# Side-chain swaps in an antibody Fv against a repressor protein

The target was a repressor protein, or possibly one domain of it. The site was a largely helical surface, with neighboring loops, that mixed polar and hydrophobic side chains.

Target sequence: MKLNTEKIRELRLSKGFTQIEVAETIGYTNRNSYSQVETGKREPNLHRLSLLANLYEVTIDELMK

Starting Fv: VH: EVQLVQSGAEVKKPGASVKVSCKASGYTSSLYLLHWVRQAPGQGLEWIGYIISEDSIITYRRKFQGRVTMTADTSTSTVYMELSSLRSEDTAVYYCARSKLPRVSGIYLDYWGQGTLVTVSS VL: DVQVTQSPSSLSASVGDRVTITCRSSQSLLSSNGKNYASWYLHKPGKAPQLLIYEASKRASGVPDRFSGSGSGTDFTLTISSLQPEDFATYYCQQVYLLRLTFGQGTKVEIK

This is the structural model for those sequences.
């Protein structure tokens, strides 16, 4: 299974979060790290995916395609 | 048996730093967050932040950003919290506590360390 | 930024009394679906806090049936159906926003 970057972007926008807010919330120190997740240039590890899934109120599987 | 064992009491002067340790045992640390919470005299509980020790993934309460540093030594299953630029208001009992890696169910602290008294006095 | 307020701040009660404590955000949380879950802790001087209730209504392991939780969104309640001598303590609710924890100011339950 691969990361569904389109769904992940849609979830962030539906919650009204900025990419910077999400990066900070899931523990990235670099403000651009989350933008790279949405473009597919960065894959979060399982721990960060768990944090992201919780923030977006979905399962990890819902973040994948 | 789950245990969180903290380092002993500390007395510090204003402007100094303190580093408190929390040694975890009896569970798989990669499946949990380790939090720090403090209680100043006459005050309520105050959350400081958490770390996922295996990856050093950290979130701090914004009030403490710039003054708090959390680190982990996975070889000894020990997490450290260092608070710098101490003030008298930082006098408190500091607890470590764990929560499961979050799911849709939220974050809650199921096991707590015994607490470490940090006293900041002139 | 978000404040979590408990009511009352303190109360006096007798063994056998029914006690109700409420927990509420002082400001509306920004969660679009209102899925904030409360947890409740018991804290006695000189001891570590103890988890009582998680996910608003689930009792932690070993917690007696007299403790129950209810509520959703921003408003939550802890009820002790029949107060016991060991229940005189300070109770804290805890909510989560943006993966950050916030505790209420506490409710001290004292013997009457």
């Amino acid at each position: 299974m691969k990361l569904n970057t389109e769904k992940i972007r849609e979830l962030r926008l539906s919650k009204g979060f900025t990419q910077i807010e999400v990066a900070e919330t899931i523990g990235y120190t670099n403000r651009n790290s989350y933008s790279q997740v949405e473009t597919g240039k960065r894959e979060p590890n399982l721990h960060r995916l768990s944090l992201l899934a919780n923030l977006y109120e979905v399962t990890i599987d819902e973040l994948m395609k | 048996e789950v245990q969180l064992v903290q380092s002993g009491a500390e007395v510090k002067k204003p402007g100094a730093s303190v580093k408190v340790s929390c040694k975890a045992s009896g569970y798989t640390s990669s499946l949990y967050l380790l939090h720090w919470v403090r209680q100043a005299p006459g005050q309520g509980l105050e959350w400081i932040g958490y770390i996922i020790s295996e990856d050093s993934i950290i979130t701090y309460r914004r009030k403490f950003q710039g003054r708090v540093t959390m680190t982990a030594d996975t070889s000894t299953s020990t997490v450290y919290m260092e608070l710098s630029s101490l003030r008298s208001e930082d006098t408190a009992v500091y607890y470590c506590a764990r929560s499961k890696l979050p799911r849709v169910s939220g974050i809650y602290l199921d096991y707590w360390g015994q607490g470490t008294l940090v006293t900041v006095s002139s | 930024d978000v404040q979590v307020t408990q009511s009352p701040s303190s109360l006096s009660a007798s063994v056998g009394d029914r006690v109700t404590i409420t927990c509420r955000s002082s400001q509306s949380l920004l969660s679009s679906n209102g899925k904030n879950y409360a947890s409740w802790y018991l804290h006695k001087p000189g001891k570590a806090p103890q988890l009582l209730i998680y996910e608003a209504s689930k009792r932690a392991s070993g917690v007696p049936d007299r403790f129950s939780g209810s509520g959703s969104g921003t408003d939550f309640t802890l009820t002790i159906s029949s107060l016991q001598p060991e229940d005189f303590a300070t109770y804290y609710c805890q909510q989560v926003y943006l993966l950050r924890l916030t505790f209420g100011q506490g409710t001290k339950v004292e013997i009457k």

None of these binders was made or assayed; all structures and effects on binding were computed. HC and LC mark the binder's heavy and light chains, and residues without either label belong to the target. Numbering is sequential along each chain. Each variant was built from and compared with the reference, the best design up to that point.

## CDR-L3, CDR-H2 and their surroundings

LC L99->W enlarged a CDR-L3 leucine that rested against target T25, L51 and N54. The swap was predicted to diminish binding. No reliable pose emerged, though the indole may have fitted this spot less well than leucine.

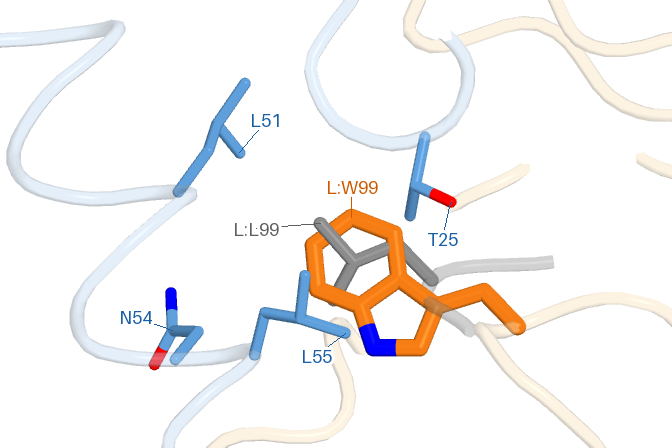
LC L99->W beside target T25, L51, N54 and L55, with the old side chain gray, the new one orange and target residues blue. Each close-up shows one of several predicted models, with close polar atoms joined by dashes; only those that persist from model to model count as bonds in the text.

In CDR-H2, HC E54->D shortened an acidic side chain lying against H47. Predicted binding was essentially unchanged, and the reference stayed. Aspartate only grazed H47, suggesting that this packing contributed little.

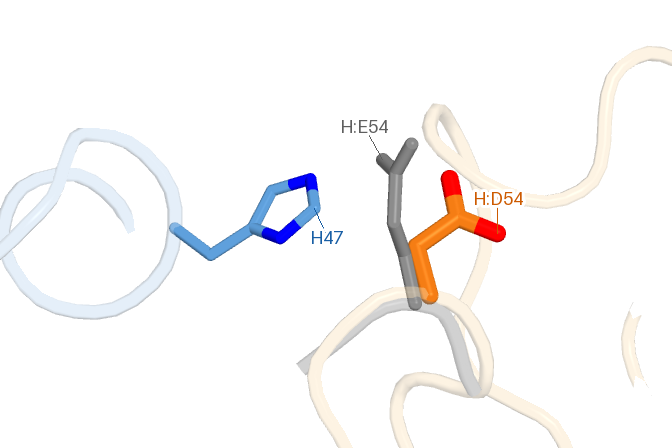
HC E54->D next to target H47.

One variant combined HC I57->L, HC V104->Y and LC L99->I. HC I57 had leaned on R48, HC V104 on V58, and LC L99 on T25, L51 and N54. It underperformed in silico. With three swaps and no dependable model of the complex, the cause remained open.

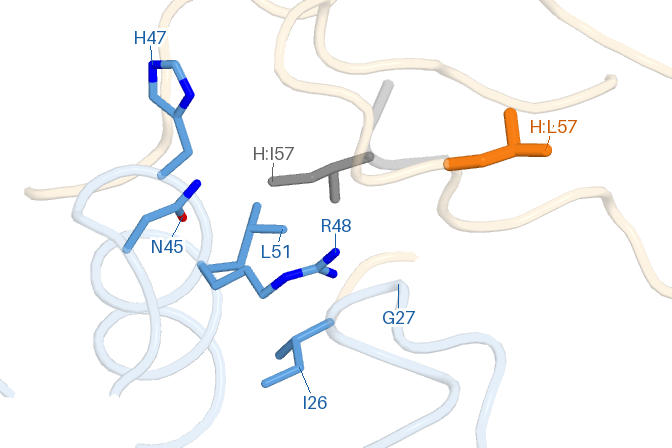
HC I57->L, overlaid on the reference pose, near target H47, R48 and L51.

LC K35->H changed a CDR-L1 residue with no lasting target contact. The variant performed on a par with the reference in silico and was not kept. Histidine just reached E57, apparently too lightly to matter.

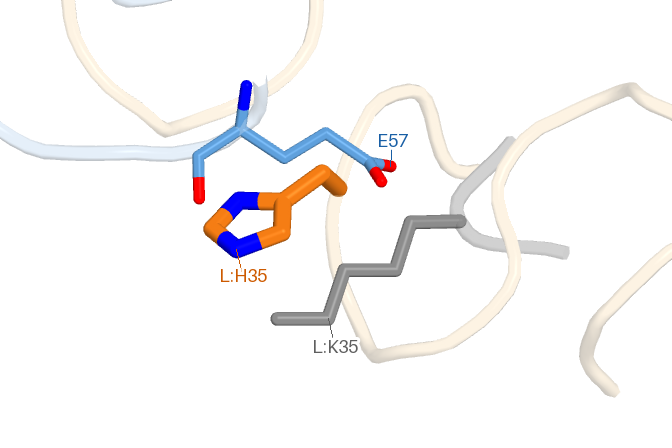
LC K35->H and target E57.

HC I57->Q, HC I58->S and HC P102->Q made three positions polar. HC I57 had contacted R48 and HC I58 had brushed G27, while HC P102 sat against L51 and N54 with a backbone hydrogen bond to S50. Computed binding stayed about level, so the swaps were left behind. HC Q57 hydrogen-bonded to R48 and HC Q102 to S50, and neighbors gained contacts with L51 and N54. However, HC S30 and HC L101 let go of H47, which may have offset those gains.

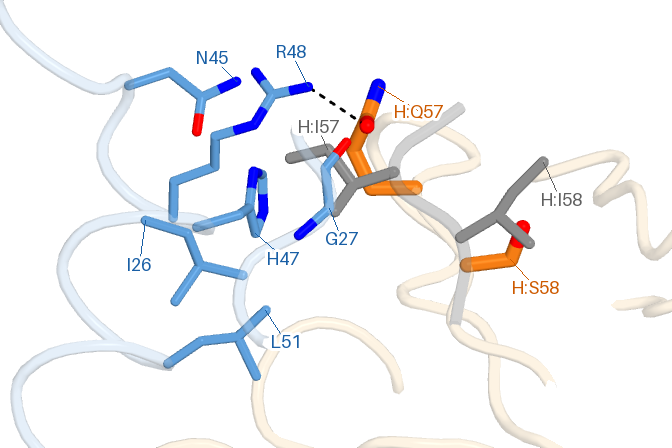
HC I57->Q and HC I58->S near target G27, H47 and R48.

HC Y50->I was paired with LC S32->W. The tyrosine had lightly touched T25 and L51, and the serine K15. The pair was predicted to bind far more weakly and could not be placed reliably. Either the lost ring or the added bulk could have been responsible.

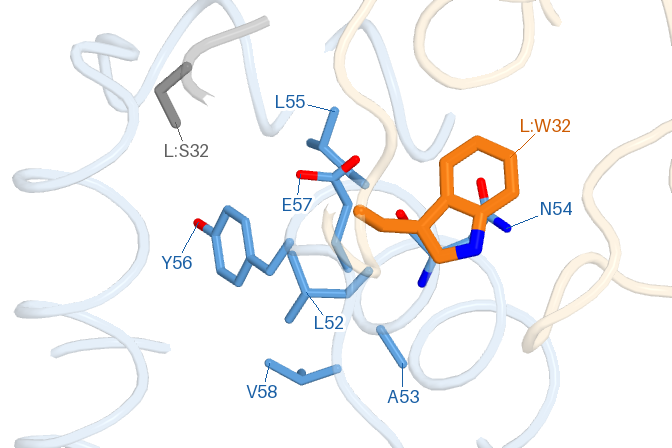
LC S32->W, overlaid on the reference pose, beside target residues L52 to V58.

LC R100->Y replaced an arginine that skimmed E24 and T25. Predicted binding diminished, and the pose was uncertain. A positive charge near acidic E24 may have been useful even without close contact.

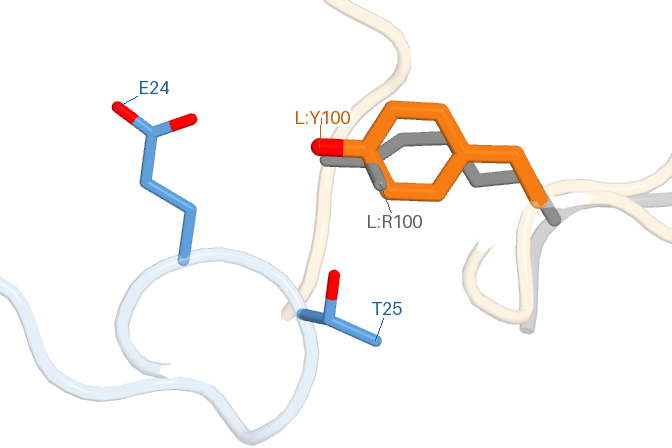
LC R100->Y near target E24 and T25.

HC S30->G, LC L99->F and LC R100->S came together. The HC S30 backbone had hydrogen-bonded to H47, LC L99 had nestled against T25, L51 and N54, and LC R100 had bordered E24 and T25. This variant underperformed badly in silico, with no trustworthy pose. No swap was isolated, but the result agreed with a preference for leucine and arginine in CDR-L3.

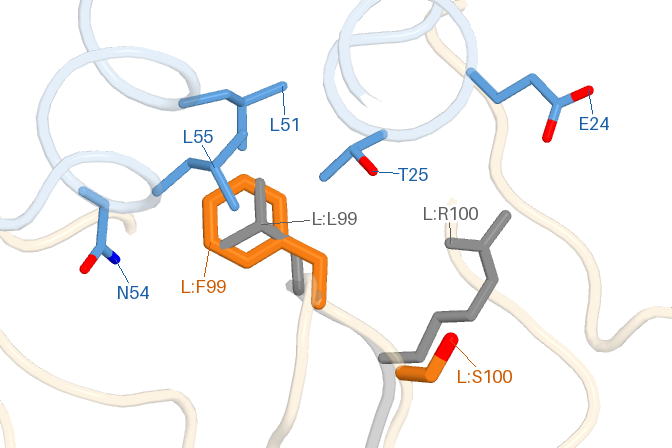
LC L99->F and LC R100->S with target E24, T25, L51, N54 and L55.

HC D55->E lengthened an aspartate that hydrogen-bonded to N45 and H47 and also packed against the latter. The variant was predicted to bind more weakly, and its placement was unresolved. Since the charge was preserved, the hydrogen bonds probably depended on aspartate's shorter reach.

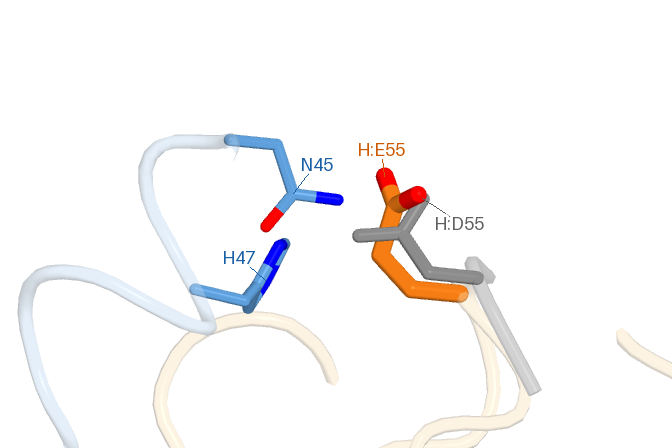
HC D55->E facing target N45 and H47.

## CDR-H3 and the flanking loops

HC L101->I moved the branch point of a CDR-H3 side chain lying on H47 and S50. This was predicted to boost binding greatly, and the variant became the reference. Isoleucine kept the H47 contact. Among backbone hydrogen bonds, HC V104 gained one to N54, while HC P102 lost its bond to S50 and HC R103 its bond to N54. Branching nearer the backbone may have reshaped the loop, although the contacts did not explain so large a gain.

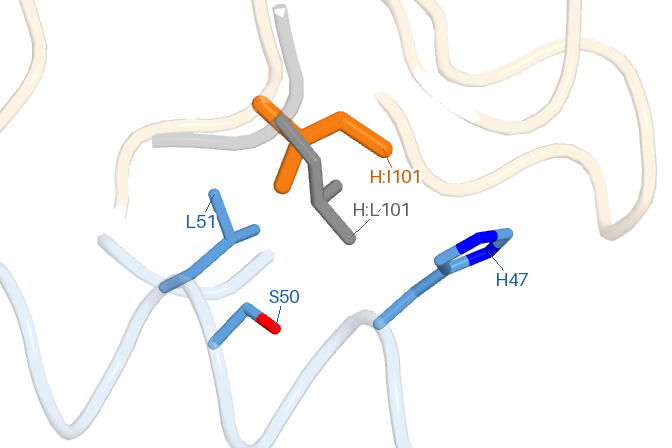
HC L101->I beside target H47, S50 and L51.

HC S30->Y and LC Y97->F altered a serine whose backbone bonded to H47 and a tyrosine at the edge of F17. Together they underperformed in silico. The backbone bond survived, but HC E54 and HC I57 lost their packing against H47, and LC F97 made no persistent contact. Looser packing around H47 was a plausible cause.

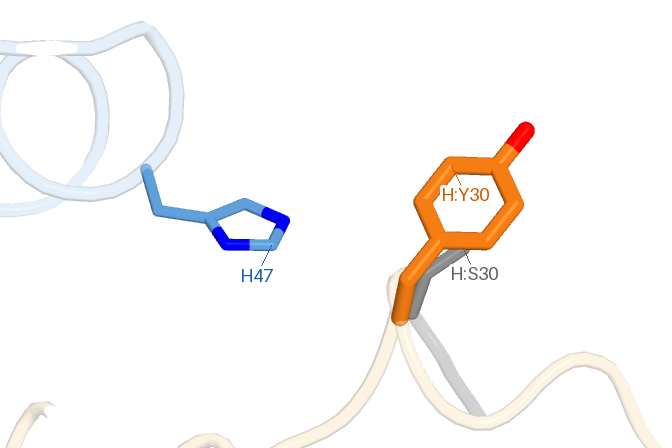
HC S30->Y next to target H47.

HC R103->T accompanied HC V104->P. In the reference, the arginine grazed S50 and N54, while the valine touched target T59 and bonded to N54 through its backbone. The variant was predicted to bind more tightly, and both swaps were carried forward. HC T103 scarcely met N54, but HC P104 lay against target N54, V58 and T59, and LC L99 regained packing on N54. Proline has no backbone NH to donate, so broader packing and a stiffer loop may have compensated.

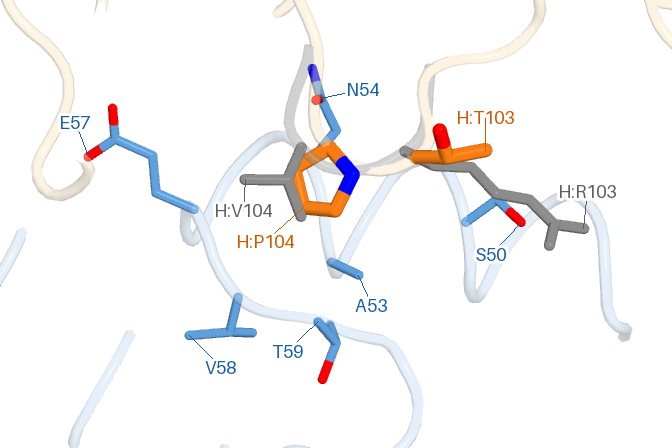
HC R103->T and HC V104->P along target S50, N54, V58 and T59.

HC S30->A, HC D55->L and LC S31->A removed three polar side chains. HC S30 had bonded to H47 through its backbone, HC D55 had bonded to N45 and H47, and LC S31 had just reached E57. Predicted binding diminished sharply, and no pose was convincing. Leucine's inability to replace the aspartate's hydrogen bonds was a likely contributor, though it was not tested alone.

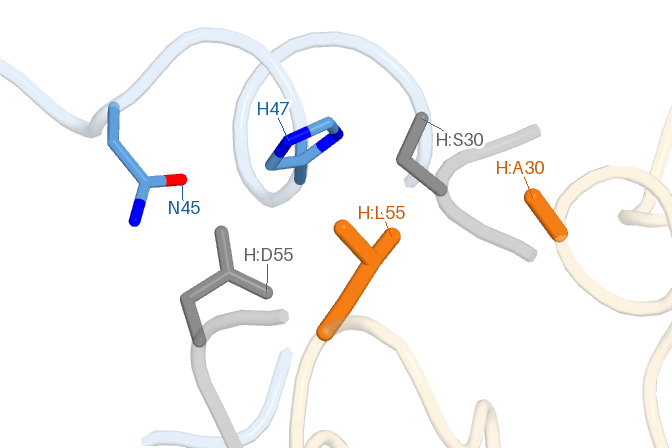
HC D55->L and HC S30->A near target N45 and H47.

LC Y37->R put a charge at a CDR-L1 position with no stable target contact. The variant was predicted to bind much more weakly. Arginine nonetheless formed a salt bridge with E57 and hydrogen bonds to N54, including its backbone. Meanwhile, HC P104 came away from target N54 and T59, and HC S105 lost a backbone bond to N54. The arginine seemed to compete with CDR-H3 for the same patch, displacing more valuable contacts.

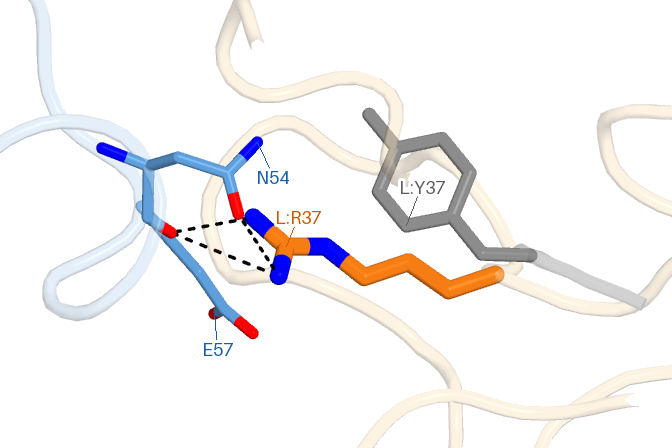
LC Y37->R with target N54 and E57.

Another variant carried HC I58->H, LC S31->K and LC L98->S. The first two positions had made glancing contact with G27 and E57, respectively, while LC L98 lay against F17. In silico, it underperformed by a wide margin and gave no reliable pose. Losing the hydrophobic partner of F17 was one possible cause among the three swaps.

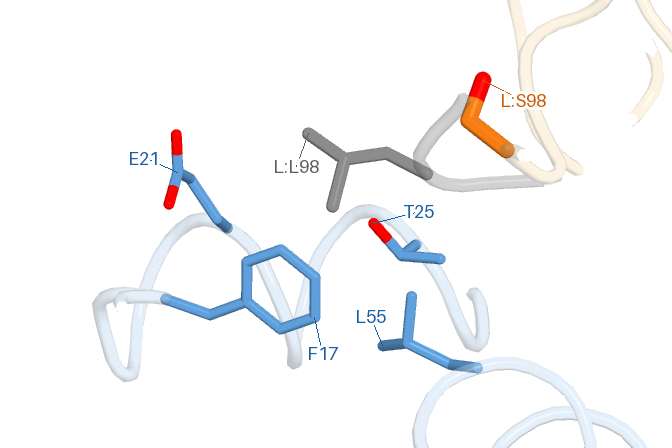
LC L98->S, overlaid on the reference pose, near target F17, E21, T25 and L55.

HC P102->T, HC T103->R and LC L29->F were introduced together. The proline had rested on L51 and N54, the threonine had brushed N54, and the leucine had no regular target contact. The variant outperformed the reference in silico and replaced it. HC T102 only skimmed S50, the restored HC R103 bonded to N54 through its backbone, and LC F29 stayed off the target.

Elsewhere, HC Y50 gained a hydrogen bond to the T25 backbone, HC I52 reached L51, and HC I101 shifted from H47 to S50. HC P104 lost its packing on target N54 and T59. The benefit may have come from this general resettling and could not be assigned to one swap.

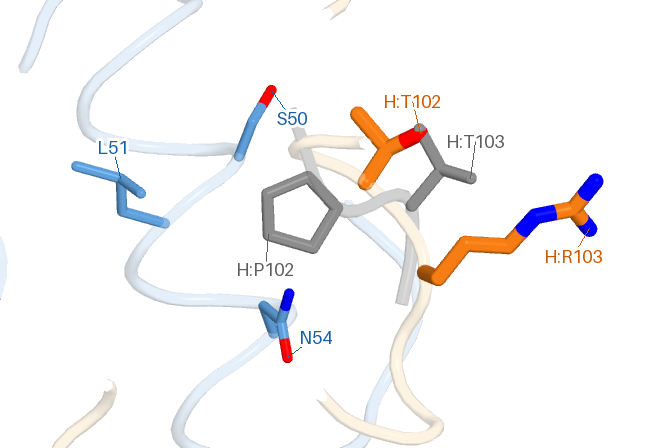
HC P102->T and HC T103->R beside target S50, L51 and N54.

## Heavy-chain packing at H47, L51 and E57

HC I52->L changed the branching of a CDR-H2 residue spanning H47 and L51. Weaker binding was predicted. Leucine retained only H47, HC I57 took up contact with L51, and HC S30 lost its backbone bond to H47. Isoleucine's shape appeared better suited to bridging the two target residues.

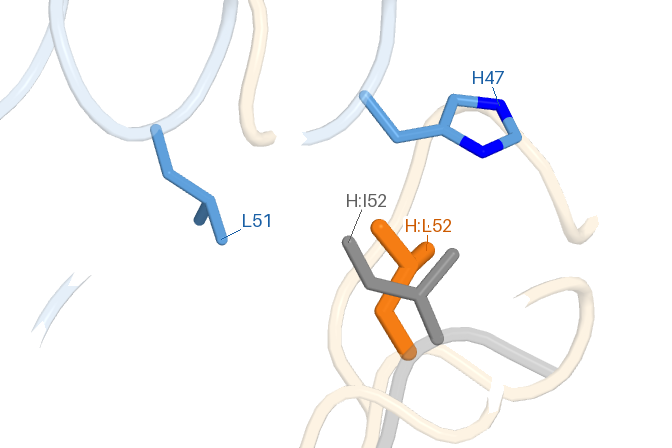
HC I52->L with target H47 and L51.

HC I52->L was also combined with HC P104->V, changing both the residue on H47 and L51 and a proline that now leaned on E57. The pair was predicted to diminish binding greatly. The changes around HC L52 recurred, while valine touched both E57 and V58. Because the loss exceeded that from HC I52->L alone, proline probably contributed something beyond contact, such as loop rigidity.

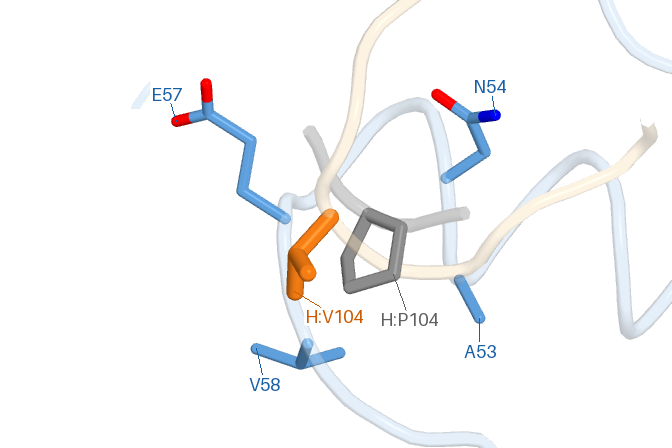
HC P104->V near target A53, N54, E57 and V58.

## The whole interface

The best design differed from the start by HC L101->I, HC P102->T, HC V104->P and LC L29->F, and was predicted to bind far more tightly.

Final Fv: VH: EVQLVQSGAEVKKPGASVKVSCKASGYTSSLYLLHWVRQAPGQGLEWIGYIISEDSIITYRRKFQGRVTMTADTSTSTVYMELSSLRSEDTAVYYCARSKITRPSGIYLDYWGQGTLVTVSS VL: DVQVTQSPSSLSASVGDRVTITCRSSQSFLSSNGKNYASWYLHKPGKAPQLLIYEASKRASGVPDRFSGSGSGTDFTLTISSLQPEDFATYYCQQVYLLRLTFGQGTKVEIK

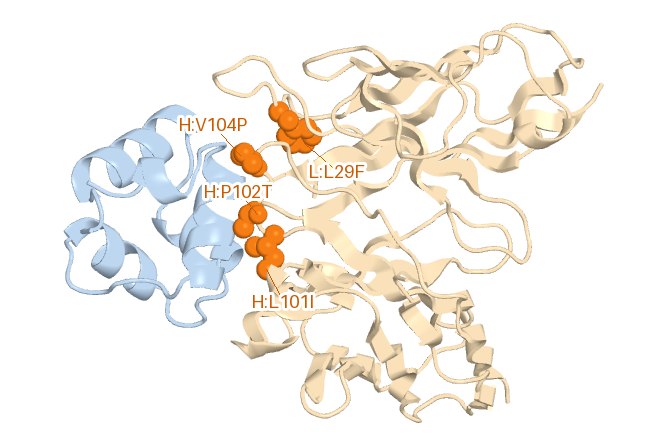
The final complex, with the target pale blue, the binder pale orange and side chains that differ from the start as orange spheres.

The predictions favored aliphatic side chains of particular shapes around target L51: isoleucine at HC 101 and HC 52, and leucine at LC 99. HC I101, the only swap to improve predicted binding on its own, ended up against S50 and L51. Its backbone and that of HC R103 bonded to N54, with proline preferred at HC 104.

At N45 and H47, the models favored a short hydrogen-bonding aspartate at HC 55, alongside the backbone bond from HC S30. LC Y97 and LC L98 covered F17 in the final model. Polar contacts from HC Y50 to T25, HC R62 to E24 and LC S31 to E57 rounded out the interface, though their separate worth was not established.

The predictions argued against aromatics at LC 99, replacing LC R100, lengthening HC D55 or making it hydrophobic, and placing an arginine at LC 37 that could compete with CDR-H3. Extra contacts did not guarantee better predicted binding, and even leucine and isoleucine were not interchangeable.